Single swaps in a nanobody designed against HypA

The target was the hydrogenase maturation factor HypA from Hyphomicrobiales.

Target sequence: MHELAIAQAAIELAEQAARGRRVRRVTIEVGEFSGVLPEALSFCFDLAAQGTLLDGAELDLRKISGLARCESCAAEFDVSSELATCACGATCLVYLHGRELNVKSIELFECD

Starting nanobody, numbered sequentially along the chain: EVQLVESGGGLVQAGGSLRLSCVASGITVRDNLMAWYRQPPGNERDWVATINPIFPLEADSVKGRFTVSRDNAKNTLYLQMNSLEPEDTATYYCWDNNNKIWGQGTLVTVSS

Predicted complex (target, then binder):
């Protein structure tokens, strides 16, 4: 499952960064065209986190909307796919945002 | 046998930039969780940045100034260090978490 591999990678990276401390929250940016299903990623994260330093950690998923610029009229507009058409009728678009998949931040618990 | 060889260290003035390289053999950098650590004079090694097949992450103390990356064709891990400060003076080590192997280190000295 693609989302499981993504969840496992985020958890592994967070555990390395935590250096033995428990993780409270991981924030991941997910673009609209990334091919990642947020609900599936959340489910896979909860499963993969069991028994790790991320067990019980919050996954904060932040959606990044698709954004395109028309090469003909220079308009910038939100898009839901990479098959969009500008209001001016042109299809020569540059897609500025929408493919993101990033770990934005990791928040740790204070050590006891 | 796994080997990690760091290079690119040297003397640089505060505000300057350096790019460190870590050439790996015996492993595939693309597939492993790789990290950069640094050891300031007289101190313990401290985590700087980590990268795995999907995500990079830099420590908060260097975020926005340092960037970890890799070149899979050259089997090489990089650390781009910008806006260097005297506090960044340290021996920088490459780490392969999968095999628990350190490189020999490369010294970075930032003069005020």
């Amino acid at each position: 499952m693609h989302e499981l591999a993504i969840a496992q990678a985020a958890i592994e990276l967070a555990e390395q960064a935590a250096r033995g401390r428990r993780v409270r929250r991981v924030t991941i940016e997910v673009g609209e065209f990334s091919g990642v299903l947020p609900e599936a990623l959340s489910f896979c994260f909860d499963l993969a986190a069991q028994g790790t330093l991320l067990d019980g950690a919050e996954l904060d998923l932040r959606k990044i909307s698709g954004l395109a610029r028309c090469e003909s009229c220079a308009a910038e507009f939100d898009v839901s796919s990479e098959l969009a058409t500008c209001a001016c009728g042109a299809t020569c678009l540059v897609y500025l945002h929408g493919r993101e998949l990033n770990v934005k931040s990791i928040e740790l618990f204070e050590c006891d | 046998e796994v080997q990690l060889v760091e290079s690119g260290g040297g003397l640089v003035q505060a505000g300057g930039s350096l790019r460190l390289s870590c050439v790996a053999s015996g492993i595939t950098v693309r597939d492993n969780l790789m990290a950069w650590y640094r050891q300031p004079p007289g101190n313990e090694r401290d985590w700087v940045a980590t990268i795995n097949p999907i995500f990079p992450l830099e420590a908060d103390s260097v975020k926005g100034r340092f960037t970890v990356s890799r070149d899979n064709a050259k089997n090489t891990l990089y650390l781009q260090m910008n806006s260097l400060e005297p506090e960044d003076t340290a021996t920088y080590y490459c780490w392969d978490n999968n095999n628990k192997i350190w490189g020999q280190g490369t010294l970075v000295t930032v003069s005020s």

All structures and binding outcomes here were predicted by computer, and none was measured.

(1) The starting design served as the template, the best design so far against which each variant was compared. The first swap was F55H in CDR2. The phenylalanine lay against target helix residues I6, A9 and A10 and strand residues L101, N102 and V103. The modelled interaction became much weaker, and the swap was dropped. No reliable binding pose emerged, probably because the smaller, polar histidine ring suited this largely hydrophobic site poorly.

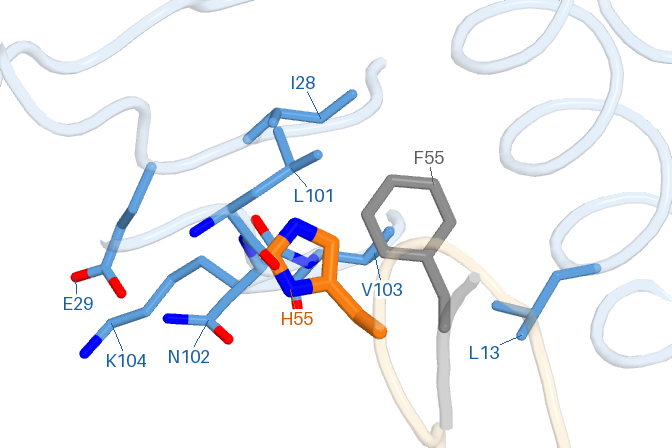
F55H overlaid on the template's pose near target L13, L101, N102 and V103, with the old side chain gray, the new one orange and target residues blue. These views use one predicted model apiece and draw its polar contacts as dashes; the text goes by what most predictions agree on, which may be fewer bonds.

(2) N52I, also in CDR2, replaced an asparagine that hydrogen-bonded to the backbone of target A9. It was predicted to be severely damaging and was not kept. The variant could not be placed on HypA with confidence. Isoleucine is similar in size to asparagine, but its side chain cannot form hydrogen bonds, so a polar anchor on the helix was probably lost.

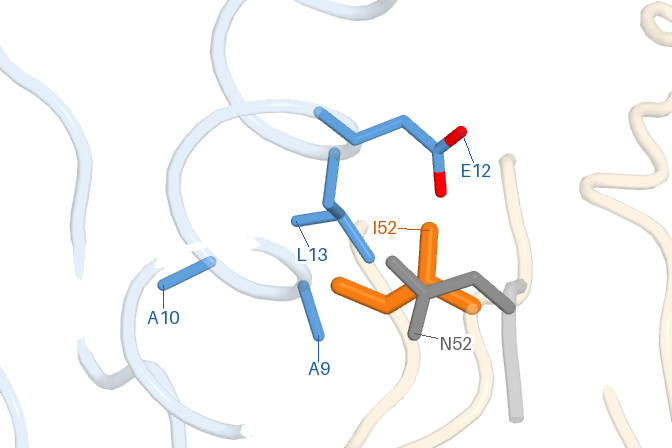
N52I overlaid on the template's pose beside target A9, A10, E12 and L13.

(3) In CDR1, L33 rested against E12 and Q16 of the target helix, and the next variant carried L33Y. Predicted binding fell sharply, leaving the template unchanged. The arrangement of the complex became uncertain. A long, rigid aromatic side chain may not have fitted the space that leucine occupied.

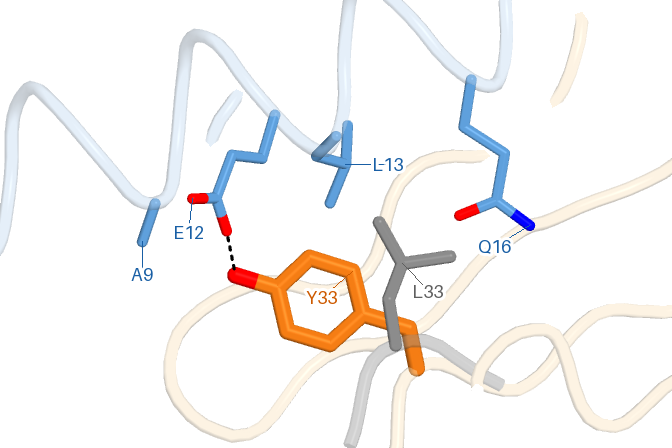
L33Y with target A9, E12, L13 and Q16.

(4) F55Y added a hydroxyl to the ring that sat between the target's helix and its L101–V103 strand. The modelled interaction was far weaker, and phenylalanine was retained. No dependable pose was found. Since the hydroxyl was the only difference, the site probably lacked either room for it or a partner to compensate for burying it.

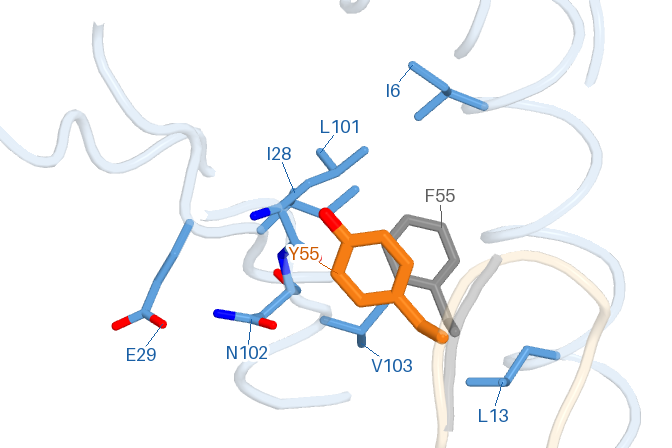
F55Y overlaid on the template's pose among target I6, L13, L101, N102 and V103.

(5) F55W put a double ring in place of the phenyl group that touched target I6, A9, A10 and L101–V103. This was predicted to be highly damaging and was discarded. The binder again had no well-defined position. Taken with histidine and tyrosine, the result suggested that aromatic character was not enough, and that the site needed the size and wholly nonpolar ring of phenylalanine.

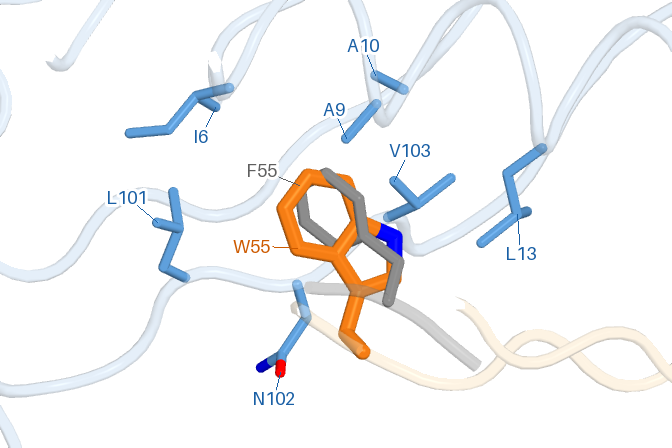
W55 of the F55W variant near target I6, A9, A10, L101 and V103.

(6) L33K introduced a positive charge where leucine had contacted target E12 and Q16. The modelled interaction weakened greatly, so the template stood. No credible complex was obtained. Although lysine could in principle pair with the target's glutamate, leucine's compact, branched shape appeared to matter more than an opposite charge.

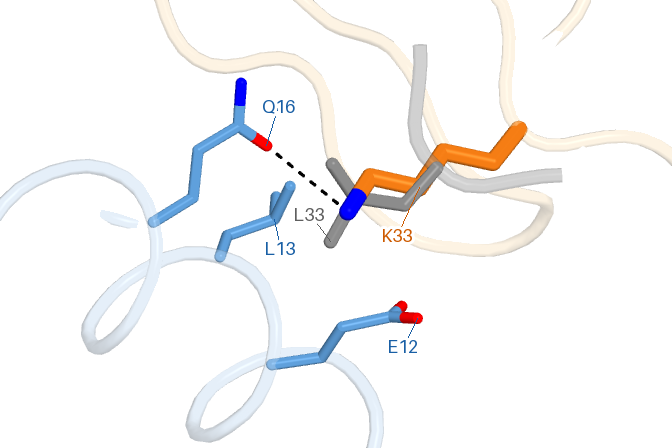
L33K beside target E12, L13 and Q16.

(7) N52Y exchanged the amide bonded to the target's A9 backbone for a phenol. The prediction was of a large loss in binding, and the swap was rejected. The pose could not be resolved. Tyrosine can donate a hydrogen bond, but its hydroxyl lies much farther from the main chain and probably could not stand in for the short amide so close to the helix.

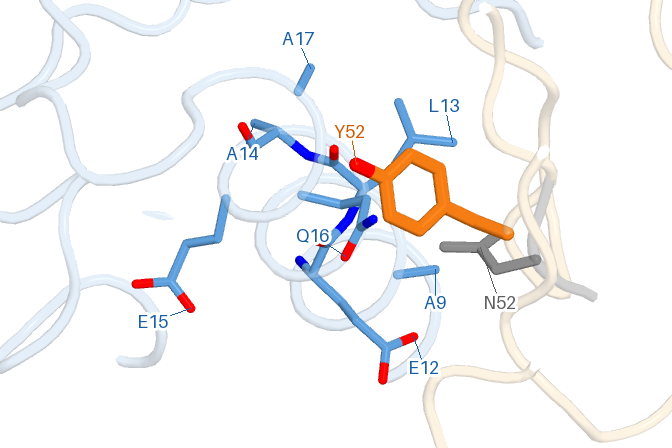
N52Y overlaid on the template's pose along target A9, E12, L13 and Q16.

(8) N97D changed a CDR3 residue that only grazed target Q16. The modelled interaction became stronger, and this variant became the template. D97 made the same marginal contact, so its own contacts did not explain the gain. In the new template, however, binder N52 also hydrogen-bonded to target E12, which may have reflected a small adjustment in how the nanobody sat on the helix.

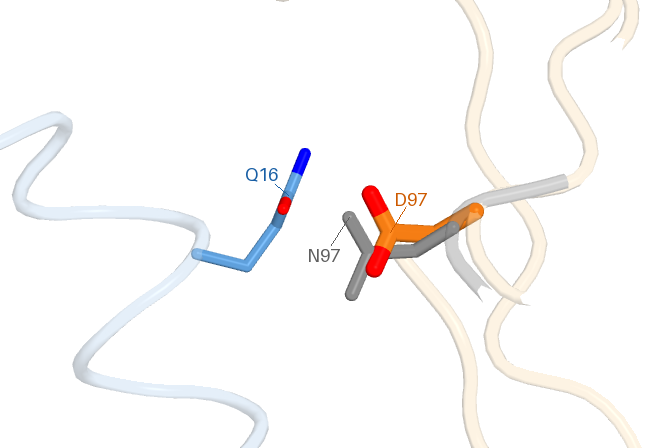
N97D next to target Q16.

(9) The neighbouring CDR3 residue, N98, had no consistent contact with HypA. The swap N98R was predicted to be tolerated, with essentially no change in binding, and was not carried forward. The arginine found no lasting partner on the target either, which probably explained why its added length and charge mattered so little.

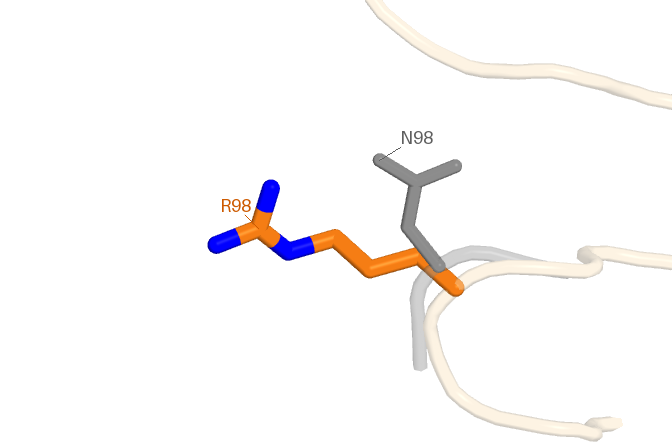
N98R, with no target residue close enough to be drawn.

(10) N52M removed the amide that now hydrogen-bonded to both target E12 and the A9 backbone. A steep drop in the modelled interaction followed, and the N97D template remained. No trustworthy pose was produced. Methionine is flexible enough to adapt to many spaces, but it probably could not replace those polar contacts.

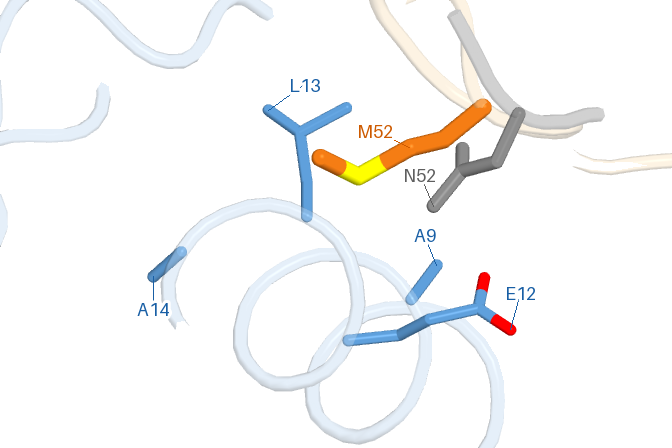
N52M overlaid on the template's pose near target A9, E12 and L13.

(11) M34L altered a CDR1 residue that did not steadily touch the target. Predicted binding stayed about level, and methionine was kept. L34 likewise stayed out of the interface. This position usually points into the nanobody's core, where one hydrophobic residue could plausibly substitute for another.

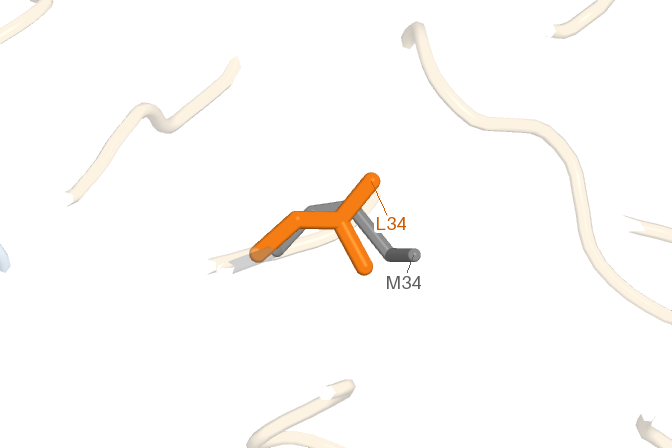
M34L, shown without target residues because none lies near enough.

(12) N52F placed a phenyl ring at the position that bonded to target E12 and the backbone of A9. It was predicted to be very damaging and was set aside. The model gave no settled placement for the binder. The ring had no donor for either hydrogen bond, and its bulk may also have crowded the helix.

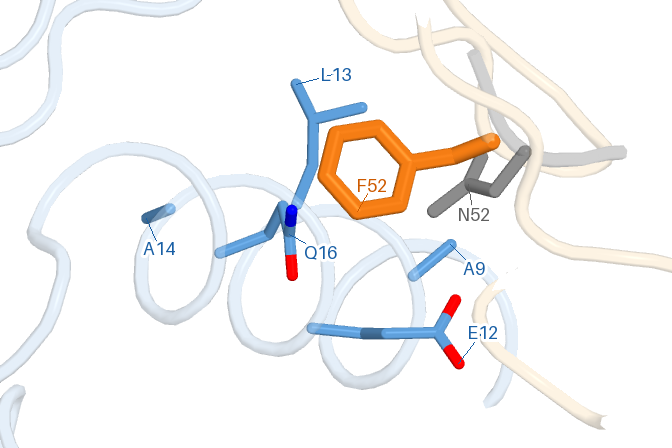
N52F overlaid on the template's pose against target A9, E12, L13 and Q16.

(13) L57F enlarged a CDR2 residue that packed between L13 on the target's helix and I106 on its strand. The modelled interaction got weaker, and leucine stayed. F57 kept those contacts and also reached target A17, V103 and S105. Touching more of HypA therefore brought no predicted benefit, perhaps because the rigid ring fitted less comfortably than leucine.

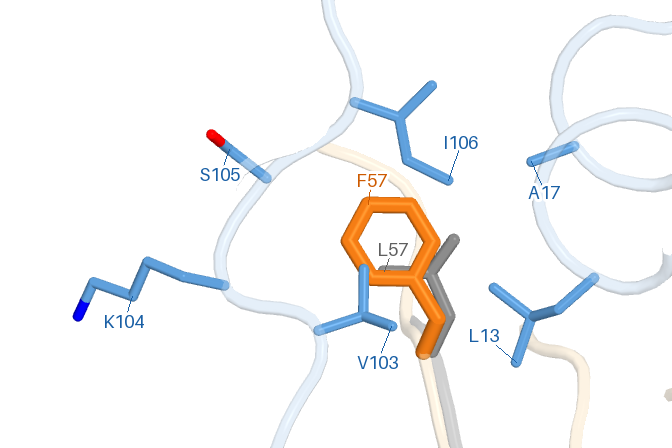
L57F among target L13, A17, V103, S105 and I106.

(14) N52A cut the side chain that bonded to target A9 and E12 down to a methyl group. The modelled interaction was much weaker, and the template did not change. The binding pose was again unreliable. Alanine could hardly have caused crowding, so the missing amide was the simplest explanation common to every swap at this position.

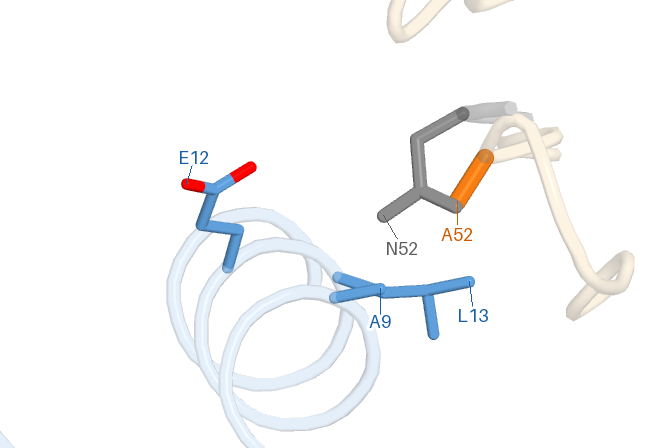
N52A facing target A9, E12 and L13.

(15) P56S replaced the CDR2 proline between binder F55 and L57, which had only brushed target L13. The swap was predicted to be advantageous and joined N97D in the template. S56 made only light contact with target L13 and V103, which did little to explain the gain. Releasing proline's backbone constraint may have let the hydrophobic residues on either side settle better against HypA.

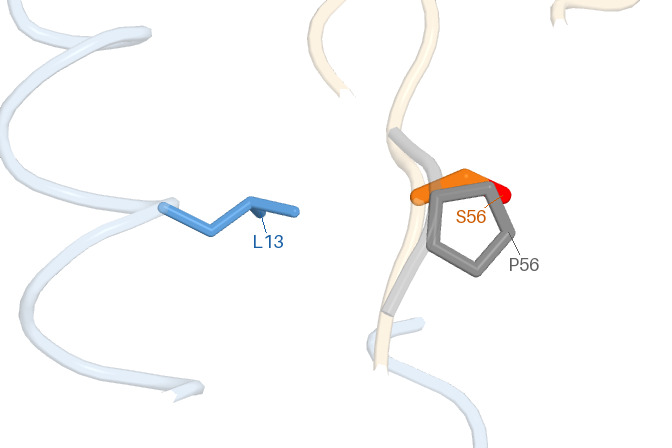
P56S near target L13.

(16) L33H put an imidazole in place of the leucine lying on target E12 and Q16. The modelled interaction weakened, and the swap was not adopted. H33 packed against target E12 and hydrogen-bonded to it, but no longer packed on Q16, which binder D97 now contacted more closely. Hydrogen bonds from binder Y37 to target Q16 and from binder N52 to target E12 disappeared. The new bond thus seemed to come at the expense of existing ones.

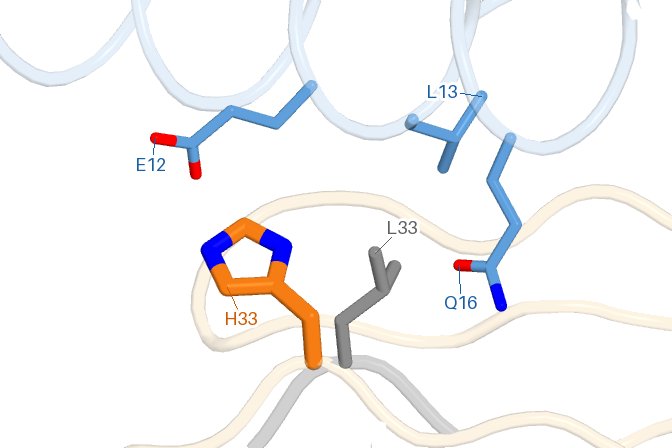
L33H alongside target E12, L13 and Q16.

(17) L33I exchanged the same leucine, packed on target E12 and Q16, for its isomer. Binding was predicted to be weaker, and L33 was retained. I33 touched target E12 but not Q16. Also lost were the salt bridge from binder D46 to target R19, the packing of binder T50 on target L13, and the bond from binder N52 to target E12. Moving the branch point apparently unsettled the wider interface, suggesting that position 33 depended on shape as well as hydrophobicity.

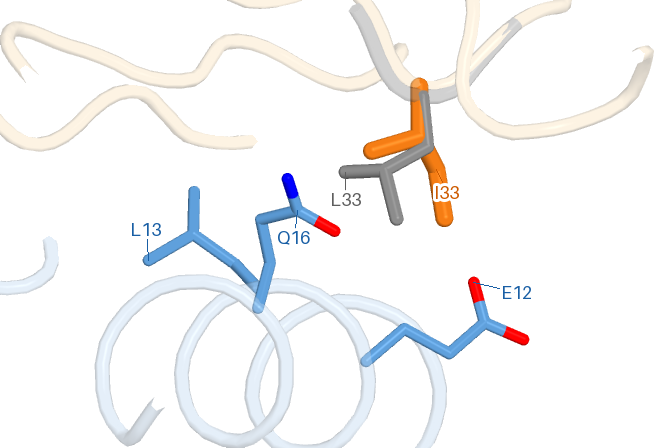
L33I with target E12, L13 and Q16.

(18) I54N made a polar substitution in CDR2, where isoleucine lay against target I6 and A9. It was predicted to be tolerated, with no clear gain or loss, and was not kept. N54 still packed on target A9 but no longer on I6. That contact was probably dispensable, perhaps because binder F55 also covered target I6 in the template.

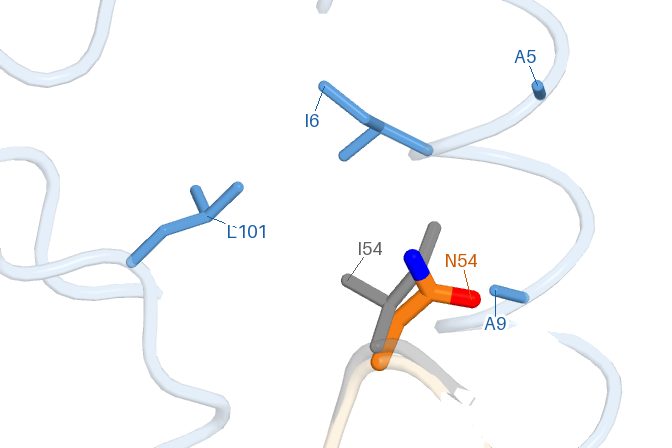
I54N near target A5, I6, A9 and L101.

The best design carried N97D and P56S. Its modelled interaction was much stronger than that of the starting nanobody, and its interface was predicted with confidence.

Best design: EVQLVESGGGLVQAGGSLRLSCVASGITVRDNLMAWYRQPPGNERDWVATINPIFSLEADSVKGRFTVSRDNAKNTLYLQMNSLEPEDTATYYCWDDNNKIWGQGTLVTVSS

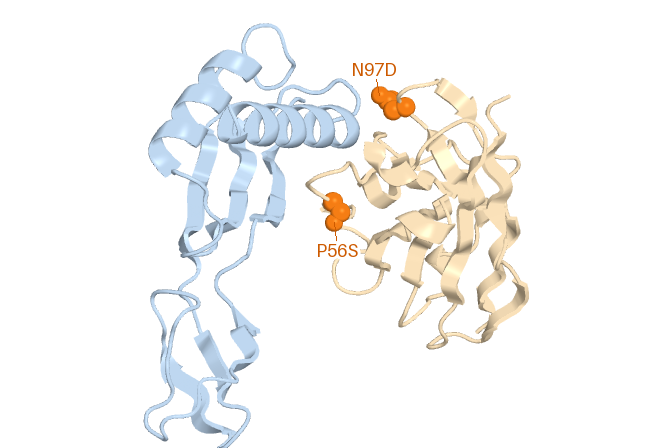
The whole final complex, with HypA pale blue, the nanobody pale orange and the side chains changed by P56S and N97D as orange spheres.

The predictions favored a binder that covered the HypA helix from I6 to A17 and the adjacent strand from L101 to I106, largely through CDR2. Between these elements, binder position 55 needed phenylalanine, with other aromatic rings strongly disfavored. Position 52 needed the asparagine that bonded to target E12 and the A9 backbone, although other small polar residues were not tested. Leucine was preferred at position 33, against target E12 and Q16, and at position 57, against target L13, V103 and I106.

The framework also contributed in the final model, though these positions were never varied. Binder Y37 hydrogen-bonded to target Q16, D46 formed a salt bridge with target R19, W47 packed on target A17 and R19, and K63 bonded to the target's K104 backbone. In CDR2, T50 rested on target L13 and Q16.

The predicted gains came from the margins of the interface, with serine at binder position 56 and aspartate at 97, while positions 34, 54 and 98 each tolerated the swap tried. Overall, the predictions favored keeping the central side chains and adjusting their surroundings. They argued against removing the amide at 52, changing the ring at 55, enlarging 57, or altering the shape or polarity of 33.